# Design notebook: a nanobody against a Psychrobacter carrier domain

The target is a carrier domain-containing protein from Psychrobacter.

Target sequence: MTHEKIMKLVANTIEETFMVDATEVTRDTVAIDISGWDSLSHTILLSNIEDQLDQTLDLEELDFKNVGDLVDFIIKQVNSSL

Starting nanobody: QVQLVETGGGLVQAGGSLRLSCATSGFTVSTYITGWYRQAPGKERELVASITRRGRTGYADSVKGRFTISRDNAKNTISLEMNSLKPDDTAVYYCNIWSPSGRLPHNWGQGTQVTVSS

Structure prediction before any mutation:
């Protein structure tokens, strides 16, 4: 899957999870910019992304800086699993 | 008709343990993100533990390491094991589905009172 497809999938999932406008989500978006994104809801977001991918992600305790880091991580895992 | 019945609350000394149970009907627990909420007097109801469709668990920082959520798909129940209880854990505890639309769902049971004495 391409960066464009994964970025769109992540942005749409953030919209569904946090009730925000997906078109305003960028690679530079950070969790504190989105109301309701905390350590608990982060687990919910990741599970919702897995549902959209239909693939379990190997997610340890992630401390990523922004949405772009999350997208890059997902791309790496999806391309590794073929 | 969605129904949620919370049980297992009570009075316990600080450092003690309780196990809460949530009997659900009207929906299949494994197809929803579900969790435990609590509401202390004068405070807003807050989500403290969640379990997702794929079984990932999440916890509020205030309870992490002390509380454990679990789900029994065959019995259609959700449980909360609470250890190392503190007076600050005193609240009415509720189970429900997670909802993005209003931060809190609309269908609530009566809850179960947990009181932790010092």
């Amino acid at each position: 899957m391409t960066h464009e497809k994964i970025m769109k999938l992540v942005a749409n999932t953030i919209e569904e999870t946090f009730m925000v406008d997906a078109t305003e989500v960028t690679r530079d978006t950070v969790a504190i910019d989105i109301s309701g994104w905390d350590s608990l809801s982060h687990t919910i977001l990741l599970s919702n992304i897995e549902d959209q991918l239909d693939q379990t992600l190997d997610l340890e305790e992630l401390d990523f800086k922004n949405v772009g880091d999350l997208v890059d991580f997902i791309i790496k895992q999806v391309n590794s699993s073929l | 008709q969605v129904q949620l019945v919370e049980t297992g609350g009570g009075l316990v000394q600080a450092g003690g343990s309780l196990r809460l149970s949530c009997a659900t009907s009207g929906f299949t627990v494994s197809t929803y993100i579900t969790g435990w909420y609590r509401q202390a007097p004068g405070k807003e109801r807050e989500l403290v533990a969640s379990i997702t469709r794929r079984g990932r668990t999440g916890y509020a920082d205030s309870v992490k390491g002390r509380f454990t959520i679990s789900r029994d798909n065959a019995k259609n129940t959700i449980s909360l094991e609470m250890n190392s209880l503190k007076p600050d854990d005193t609240a009415v505890y509720y189970c429900n589905i997670w909802s993005p639309s209003g931060r809190l769902p609309h269908n609530w049971g009566q809850g179960t009172q947990v009181t932790v004495s010092s």

Every structure and every effect described here was computed by a model; none has been tested at the bench.

## 1. T to I at position 57

The first mutation was T to I at position 57, in CDR2 of the binder. T57 sat at the edge of the interface, making only slight contact with the target's T43.

Provided I57 was present, the binder's hold on the target was predicted to tighten, by a plain margin. The mutation was kept, and this became the working design.

I57 still only grazed T43, so the contacts do not explain the gain. Isoleucine's greater nonpolar surface may have helped.

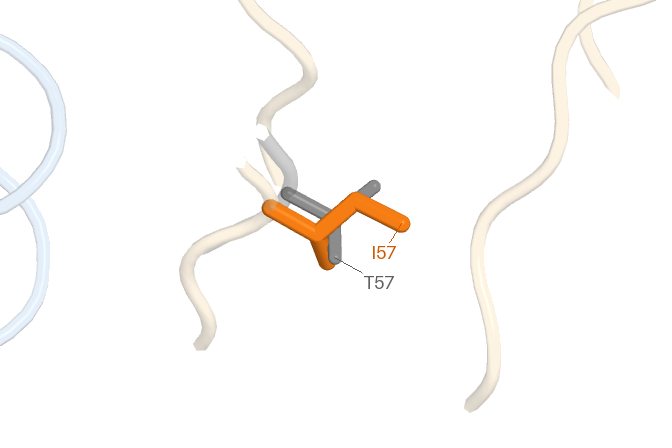
In this close-up of T to I at position 57, the old side chain is gray and the new one orange, and no target residue, which would be blue, is close enough to be drawn. Each close-up shows one of several predicted models, with close polar atoms joined by dashes; the text follows the consensus of the predictions, so the two can differ.

## 2. Mutations at positions 32, 34, 58 and 101

Four mutations went in together: Y to N at position 32 and T to M at position 34, both in CDR1, G to A at position 58 in CDR2, and S to G at position 101 in CDR3. Y32, T34 and S101 had no lasting contact with the target, and G58 only brushed its L40 and T43.

The four mutations vs. the working design, in predicted binding: a large advantage to the variant. All four were carried forward.

A58 now packed against L40 and T43, and the backbone of G101 formed an H-bond with the backbone of T17. The binder's T52 also gained packing on I44. These added contacts probably contributed, but the mutations arrived together, so none can be credited alone.

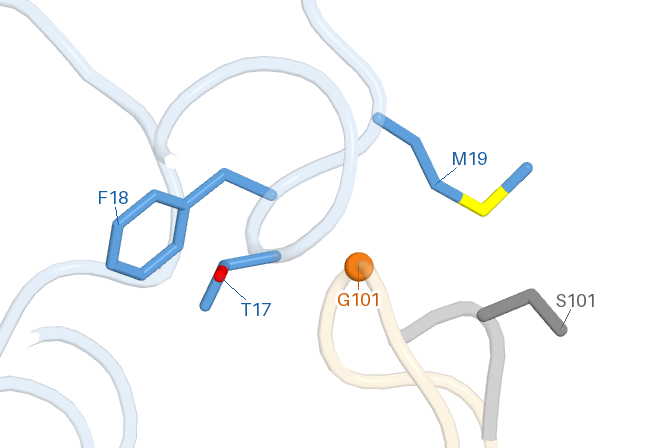
S to G at position 101, with the old binder laid onto the new pose, near target residues T17, F18 and M19.

## 3. W to Y at position 98

This design changed W to Y at position 98, in CDR3. W98 packed on the target's T17 and I44.

As a result of the mutation, predicted affinity toward the target was lost, and by a wide margin. W98 stayed in the working design.

Y98 still packed on I44 but no longer on T17. Tyrosine is aromatic too, but it is smaller than tryptophan and carries a polar hydroxyl, which probably suits this nonpolar contact less well.

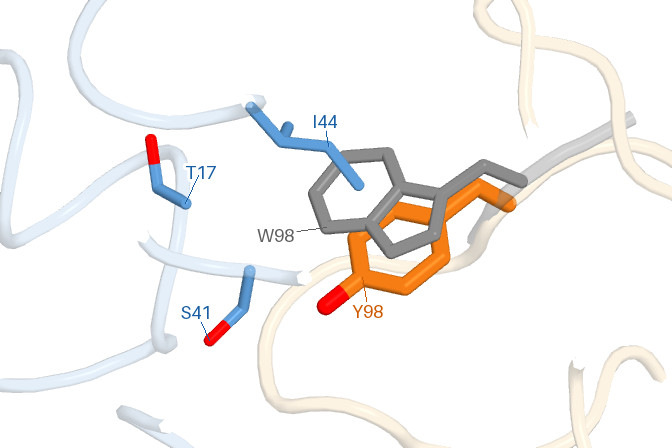
W to Y at position 98, near target residues T17, S41 and I44.

## 4. W to S at position 98

The same CDR3 position was then changed from W to S. The residue being replaced was again the tryptophan packed on T17 and I44.

The design was flagged as sharply down in predicted affinity, so the working design did not change.

The model could not place S98 reliably, and no contacts can be read from it. Serine is small and polar, so it likely cannot replace the broad nonpolar surface of tryptophan.

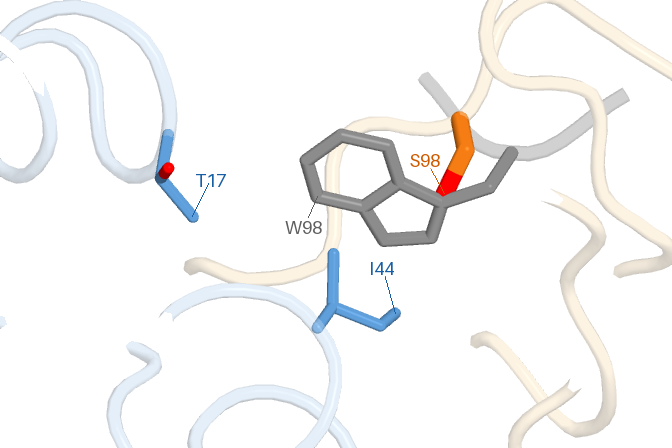
W to S at position 98, near target residues T17 and I44.

## 5. Mutations at positions 33, 52, 56 and 57

Four mutations were combined: I to Q at position 33 in CDR1, and T to A at position 52, R to W at position 56 and I to S at position 57 in CDR2. I33 packed on the target's I44. T52 packed on I44 and S47 and held an H-bond to S47. R56 packed on S47, E50 and L59, formed a salt bridge with E50, and reached the backbone of L57 with a side-chain H-bond. I57 grazed T43.

Carrying these four, the binder was predicted to bind the target far less readily. None was kept.

The modelled interface was too uncertain to assign new contacts. Losing the positive charge of R56 opposite E50 may have hurt, but the group cannot be separated.

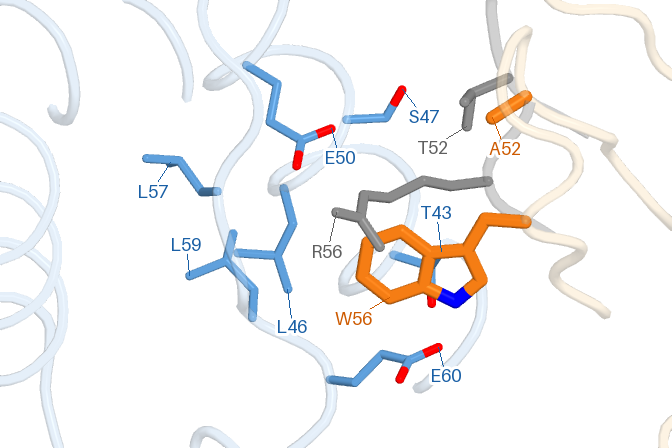
R to W at position 56 and T to A at position 52, near target residues including T43, S47, E50, L57 and L59.

## 6. G to E at position 101

In CDR3, G was changed to E at position 101. G101 had no side chain to offer; its contribution was the backbone H-bond with the backbone of T17.

The binding verdict for E101 in the binder was a prediction of much worse. G101 stayed.

The H-bond to T17 disappeared, E101 made only slight contact with M19, and the binder's I33 lost its packing on I44. A bulky, charged side chain seems a poor fit where glycine had been.

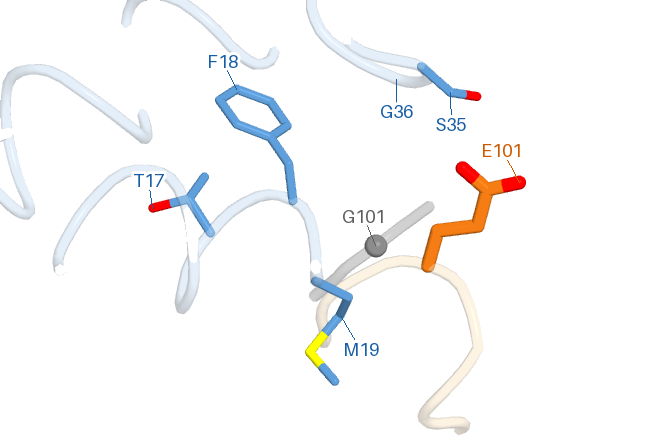
G to E at position 101, near target residues T17, F18, M19, S35 and G36.

## 7. Mutations at positions 54, 58, 100 and 101

This design combined R to Q at position 54 and A to L at position 58, both in CDR2, with P to R at position 100 and G to Y at position 101, both in CDR3. R54 packed on the target's E50 and D51, formed a salt bridge with D51 and an H-bond to T56. A58 packed on L40 and T43, P100 on T17 and M19, and G101 held its backbone H-bond with T17.

Provided all four were present, the binder's hold was predicted to loosen severely. The working design was unchanged.

No dependable placement emerged for any of the new residues. Glutamine has no charge to pair with D51, a plausible part of the loss, though the other three changes may matter as much.

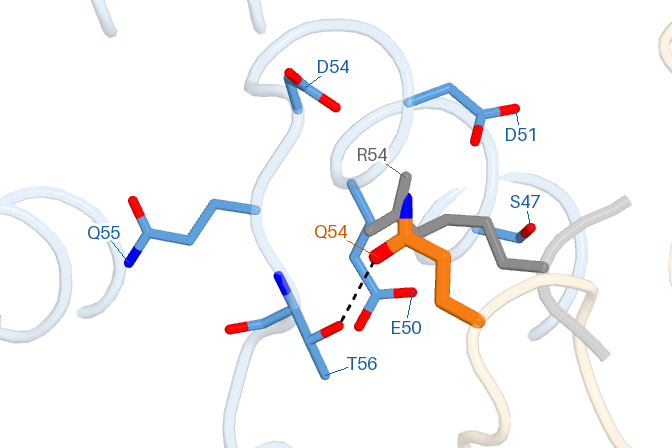
R to Q at position 54, near target residues S47, E50, D51, D54, Q55 and T56.

## 8. Mutations at positions 56, 57, 59 and 101

The next four were R to M at position 56, I to V at position 57 and Y to A at position 59 in CDR2, with G to I at position 101 in CDR3. R56 had its salt bridge with E50, its H-bond to the backbone of L57, and packing on S47, E50 and L59. I57 grazed T43, Y59 grazed L40, and G101 held T17 through the backbone.

The quadruple variant vs. the working design, in predicted binding: a large advantage to the working design.

M56 packed on T43 and E60, but the salt bridge was gone, as was the H-bond from G101. T52 lost its H-bond to S47 and its packing on I44. New packing by S50 on I44 and by R54 on T56 did not make up for this. An uncharged methionine cannot pair with E50, which probably counted, but the blame is shared among four changes.

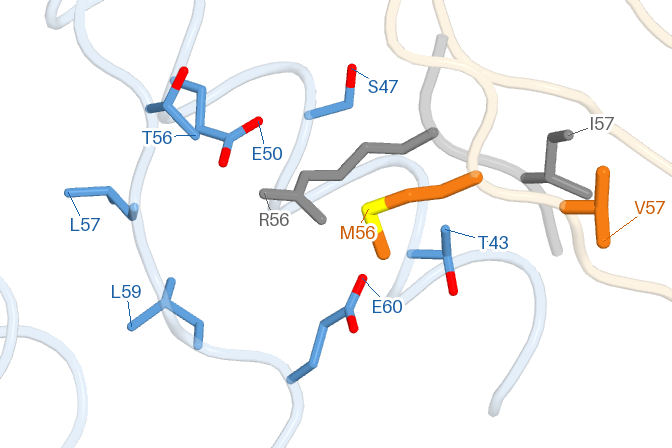
R to M at position 56 and I to V at position 57, near target residues including T43, S47, E50, L57 and L59.

## 9. Y to Q at position 59

Here Y became Q at position 59, in CDR2. Y59 made only slight contact with the target's L40.

As a result of the mutation, predicted affinity toward the target was gained, by a plain margin. Q59 was carried forward in a new working design.

Q59 touched S39 and L40, both lightly, while R56 lost its packing on S47. The contacts do not account for the gain; a polar side chain may simply suit this edge, beside a serine, better than an aromatic one.

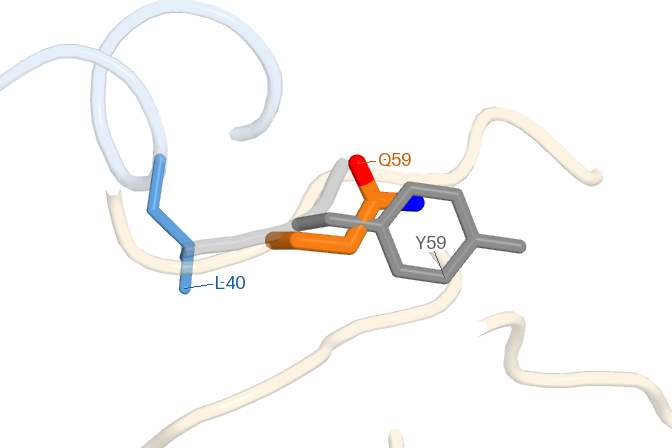
Y to Q at position 59, near target residue L40.

## 10. R to T at position 53

R was changed to T at position 53, in CDR2. R53 formed a salt bridge with the target's D51.

The design was flagged as far down in predicted affinity, and R53 was retained.

T53 still made an H-bond to D51. An uncharged threonine cannot replace the attraction between opposite charges, which is the likely reason for the drop.

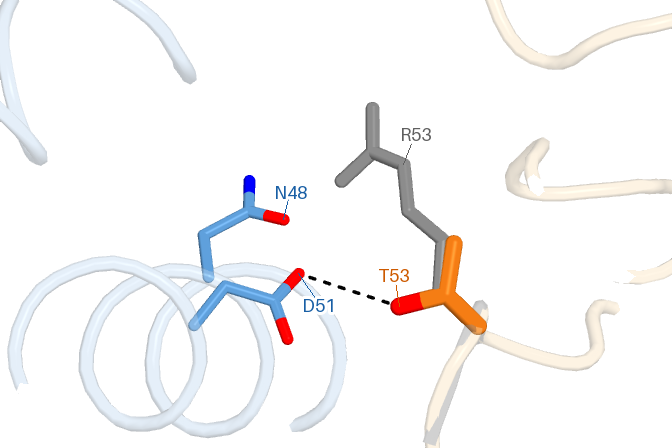
R to T at position 53, near target residues N48 and D51.

## 11. R to Y at position 53

The same arginine, with its salt bridge to D51, was next replaced by Y.

With Y53, the binder was predicted to bind the target much less readily. The arginine stayed.

Y53 packed on D51, and R56 regained packing on S47. However, the neighboring R54 lost both its salt bridge with D51 and its H-bond to T56. As with threonine, the missing positive charge is the probable problem.

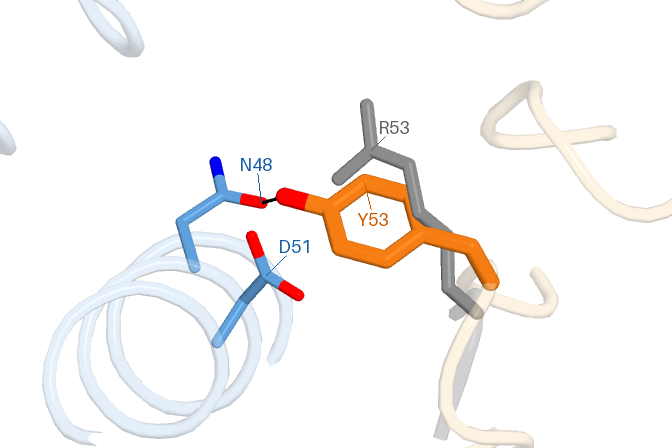
R to Y at position 53, near target residues N48 and D51.

## 12. Mutations at positions 54, 59, 101 and 103

Four mutations were joined: R to N at position 54 and Q to M at position 59 in CDR2, and G to P at position 101 and R to F at position 103 in CDR3. R54 packed on E50 and D51, with a salt bridge to D51 and an H-bond to T56. Q59 lightly touched S39 and L40, G101 held its backbone H-bond with T17, and R103 grazed M19.

The binding verdict for the four together was a prediction of far worse, and none was adopted.

N54 formed H-bonds to S47 and E50, and F103 packed on M19. The salt bridge from position 54 and the H-bond from position 101 were both lost. Those losses may outweigh the new contacts, but the separate effects are unknown.

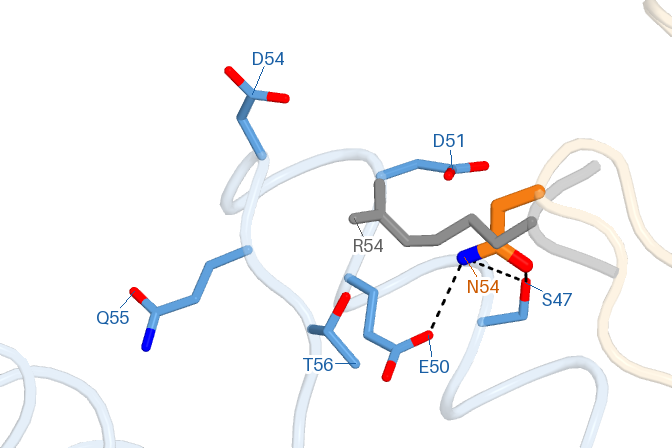
R to N at position 54, near target residues S47, E50, D51, D54, Q55 and T56.

## 13. Mutations at positions 59, 98, 101 and 104

This design carried Q to Y at position 59 in CDR2, with W to F at position 98, G to K at position 101 and L to P at position 104 in CDR3. Q59 lightly touched S39 and L40, W98 packed on T17 and I44, G101 held T17 by its backbone, and L104 had no lasting contact.

Provided these four were present, the binder's hold was predicted to loosen greatly. The working design stood.

F98 kept I44 but lost T17, and K101 made no stable contact. Phenylalanine is nonpolar but smaller than tryptophan, which may have contributed to a loss that four mutations share.

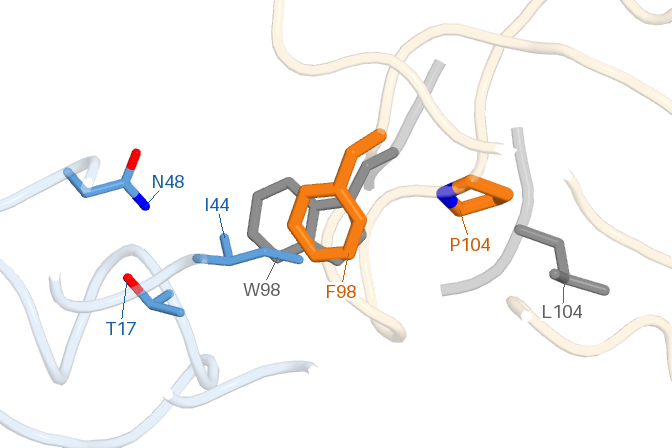
W to F at position 98 and L to P at position 104, near target residues T17, I44 and N48.

## 14. T to E at position 52

In CDR2, T was changed to E at position 52. T52 packed on the target's I44 and S47 and made an H-bond to S47.

E52 vs. the working design, in predicted binding: a large advantage to the working design.

E52 kept the packing but lost the H-bond. R56 gained packing on T43, while I33 lost its packing on I44. A negative charge is probably unwelcome on a face that already presents the acidic E50 and D51.

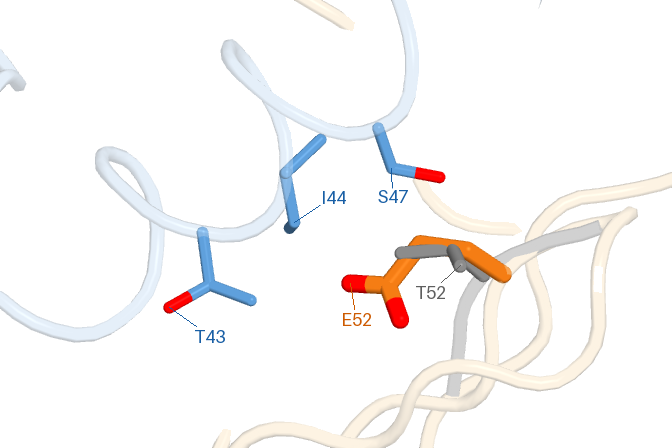
T to E at position 52, near target residues T43, I44 and S47.

## 15. R to K at position 54

R was changed to K at position 54, in CDR2. R54 packed on E50 and D51, formed a salt bridge with D51 and made an H-bond to T56.

As a result of this mutation, much predicted affinity toward the target was lost, and R54 stayed.

K54 preserved the packing and the salt bridge, but not the H-bond to T56. Lysine matches arginine's charge but has fewer groups for H-bonding, so charge alone appears not to be enough here.

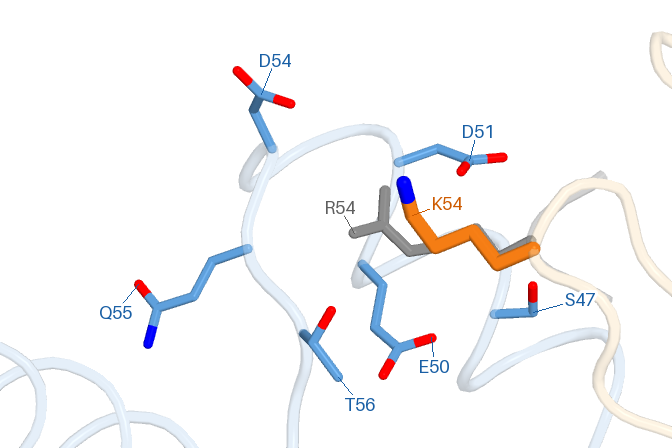
R to K at position 54, near target residues S47, E50, D51, D54, Q55 and T56.

## 16. R to L at position 54

The same arginine was then changed to L, putting at stake the salt bridge with D51, the H-bond to T56 and the packing on E50 and D51.

The design was flagged as heavily down in predicted affinity, and L54 was not kept.

L54 still packed on E50 and D51, but both polar interactions were gone. A nonpolar side chain offers nothing to satisfy those acidic residues, the likely cause of the loss.

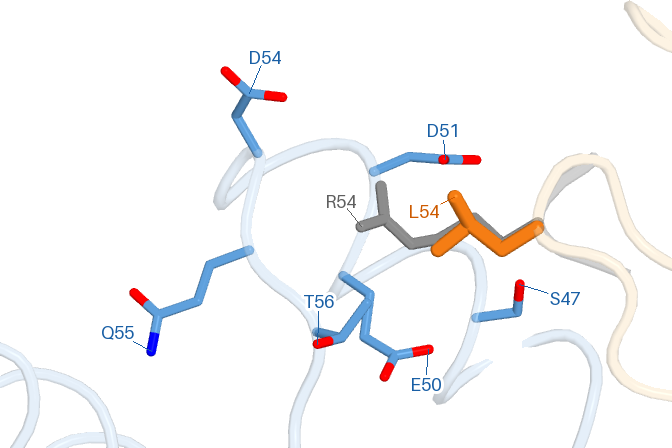
R to L at position 54, near target residues S47, E50, D51, D54, Q55 and T56.

## 17. W to V at position 98

At position 98 in CDR3, W was changed to V. W98 packed on T17 and I44.

With V98, the binder was predicted to bind the target far less readily, so W98 was retained.

V98 only grazed I44 and did not reach T17. Valine is nonpolar, but probably too small to cover both residues.

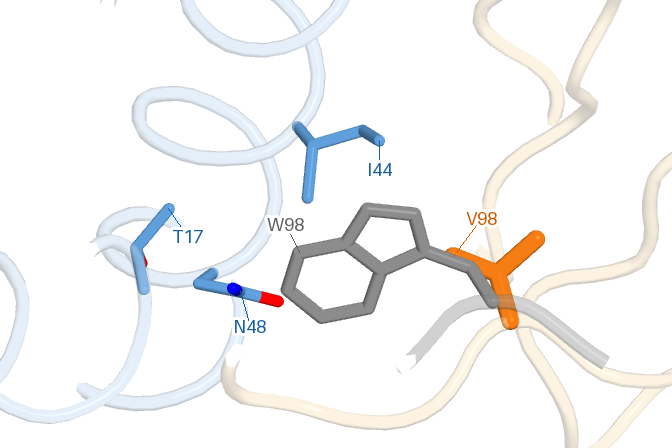
W to V at position 98, near target residues T17, I44 and N48.

## The best design

The best design was the one reached with Q59. It combined I57, N32, M34, A58, G101 and Q59, and was predicted to bind far better than the starting nanobody.

Final sequence: QVQLVETGGGLVQAGGSLRLSCATSGFTVSTNIMGWYRQAPGKERELVASITRRGRIAQADSVKGRFTISRDNAKNTISLEMNSLKPDDTAVYYCNIWSPGGRLPHNWGQGTQVTVSS

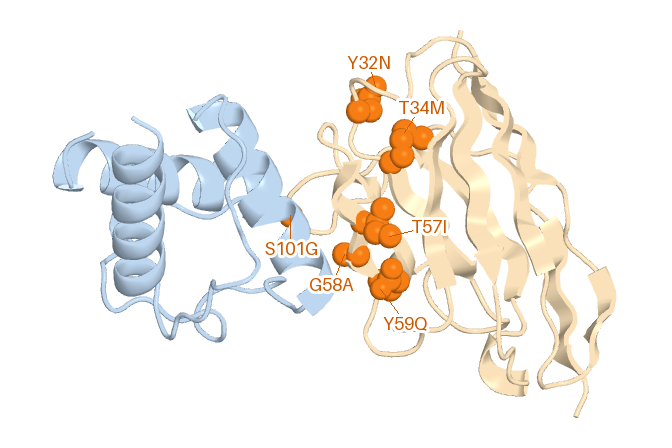
The whole final complex, with the target in pale blue, the binder in pale orange, and the side chains that differ from the start as orange spheres.

## What this target wants from a binder

The predictions favor a binder that sets positive charge against the target's acidic E50 and D51 and a large aromatic residue against T17 and I44.

Arginine is favored at 53 and 54. Threonine and tyrosine each failed alone at 53; lysine and leucine each failed alone at 54, so position 54 seems to need more than charge. Arginine also looks valuable at 56, facing E50 and L57, though its replacements were tried only within groups.

Tryptophan is favored at 98: tyrosine, serine and valine each lost heavily alone, and phenylalanine failed in a group. At 52, threonine is favored over glutamate, and added negative charge near E50 and D51 is best avoided.

Glycine is favored at 101, where its backbone meets T17. Glutamate failed there alone, and the other larger residues failed in groups. Alanine at 58 arrived with a successful group, so its own share is unknown.

At the edge, isoleucine at 57 and glutamine at 59 were each favored when tested alone, for reasons the contacts leave open. I33 and P100 pack on I44 and M19, but they were replaced only in groups, so keeping them is the cautious choice, not a proven need.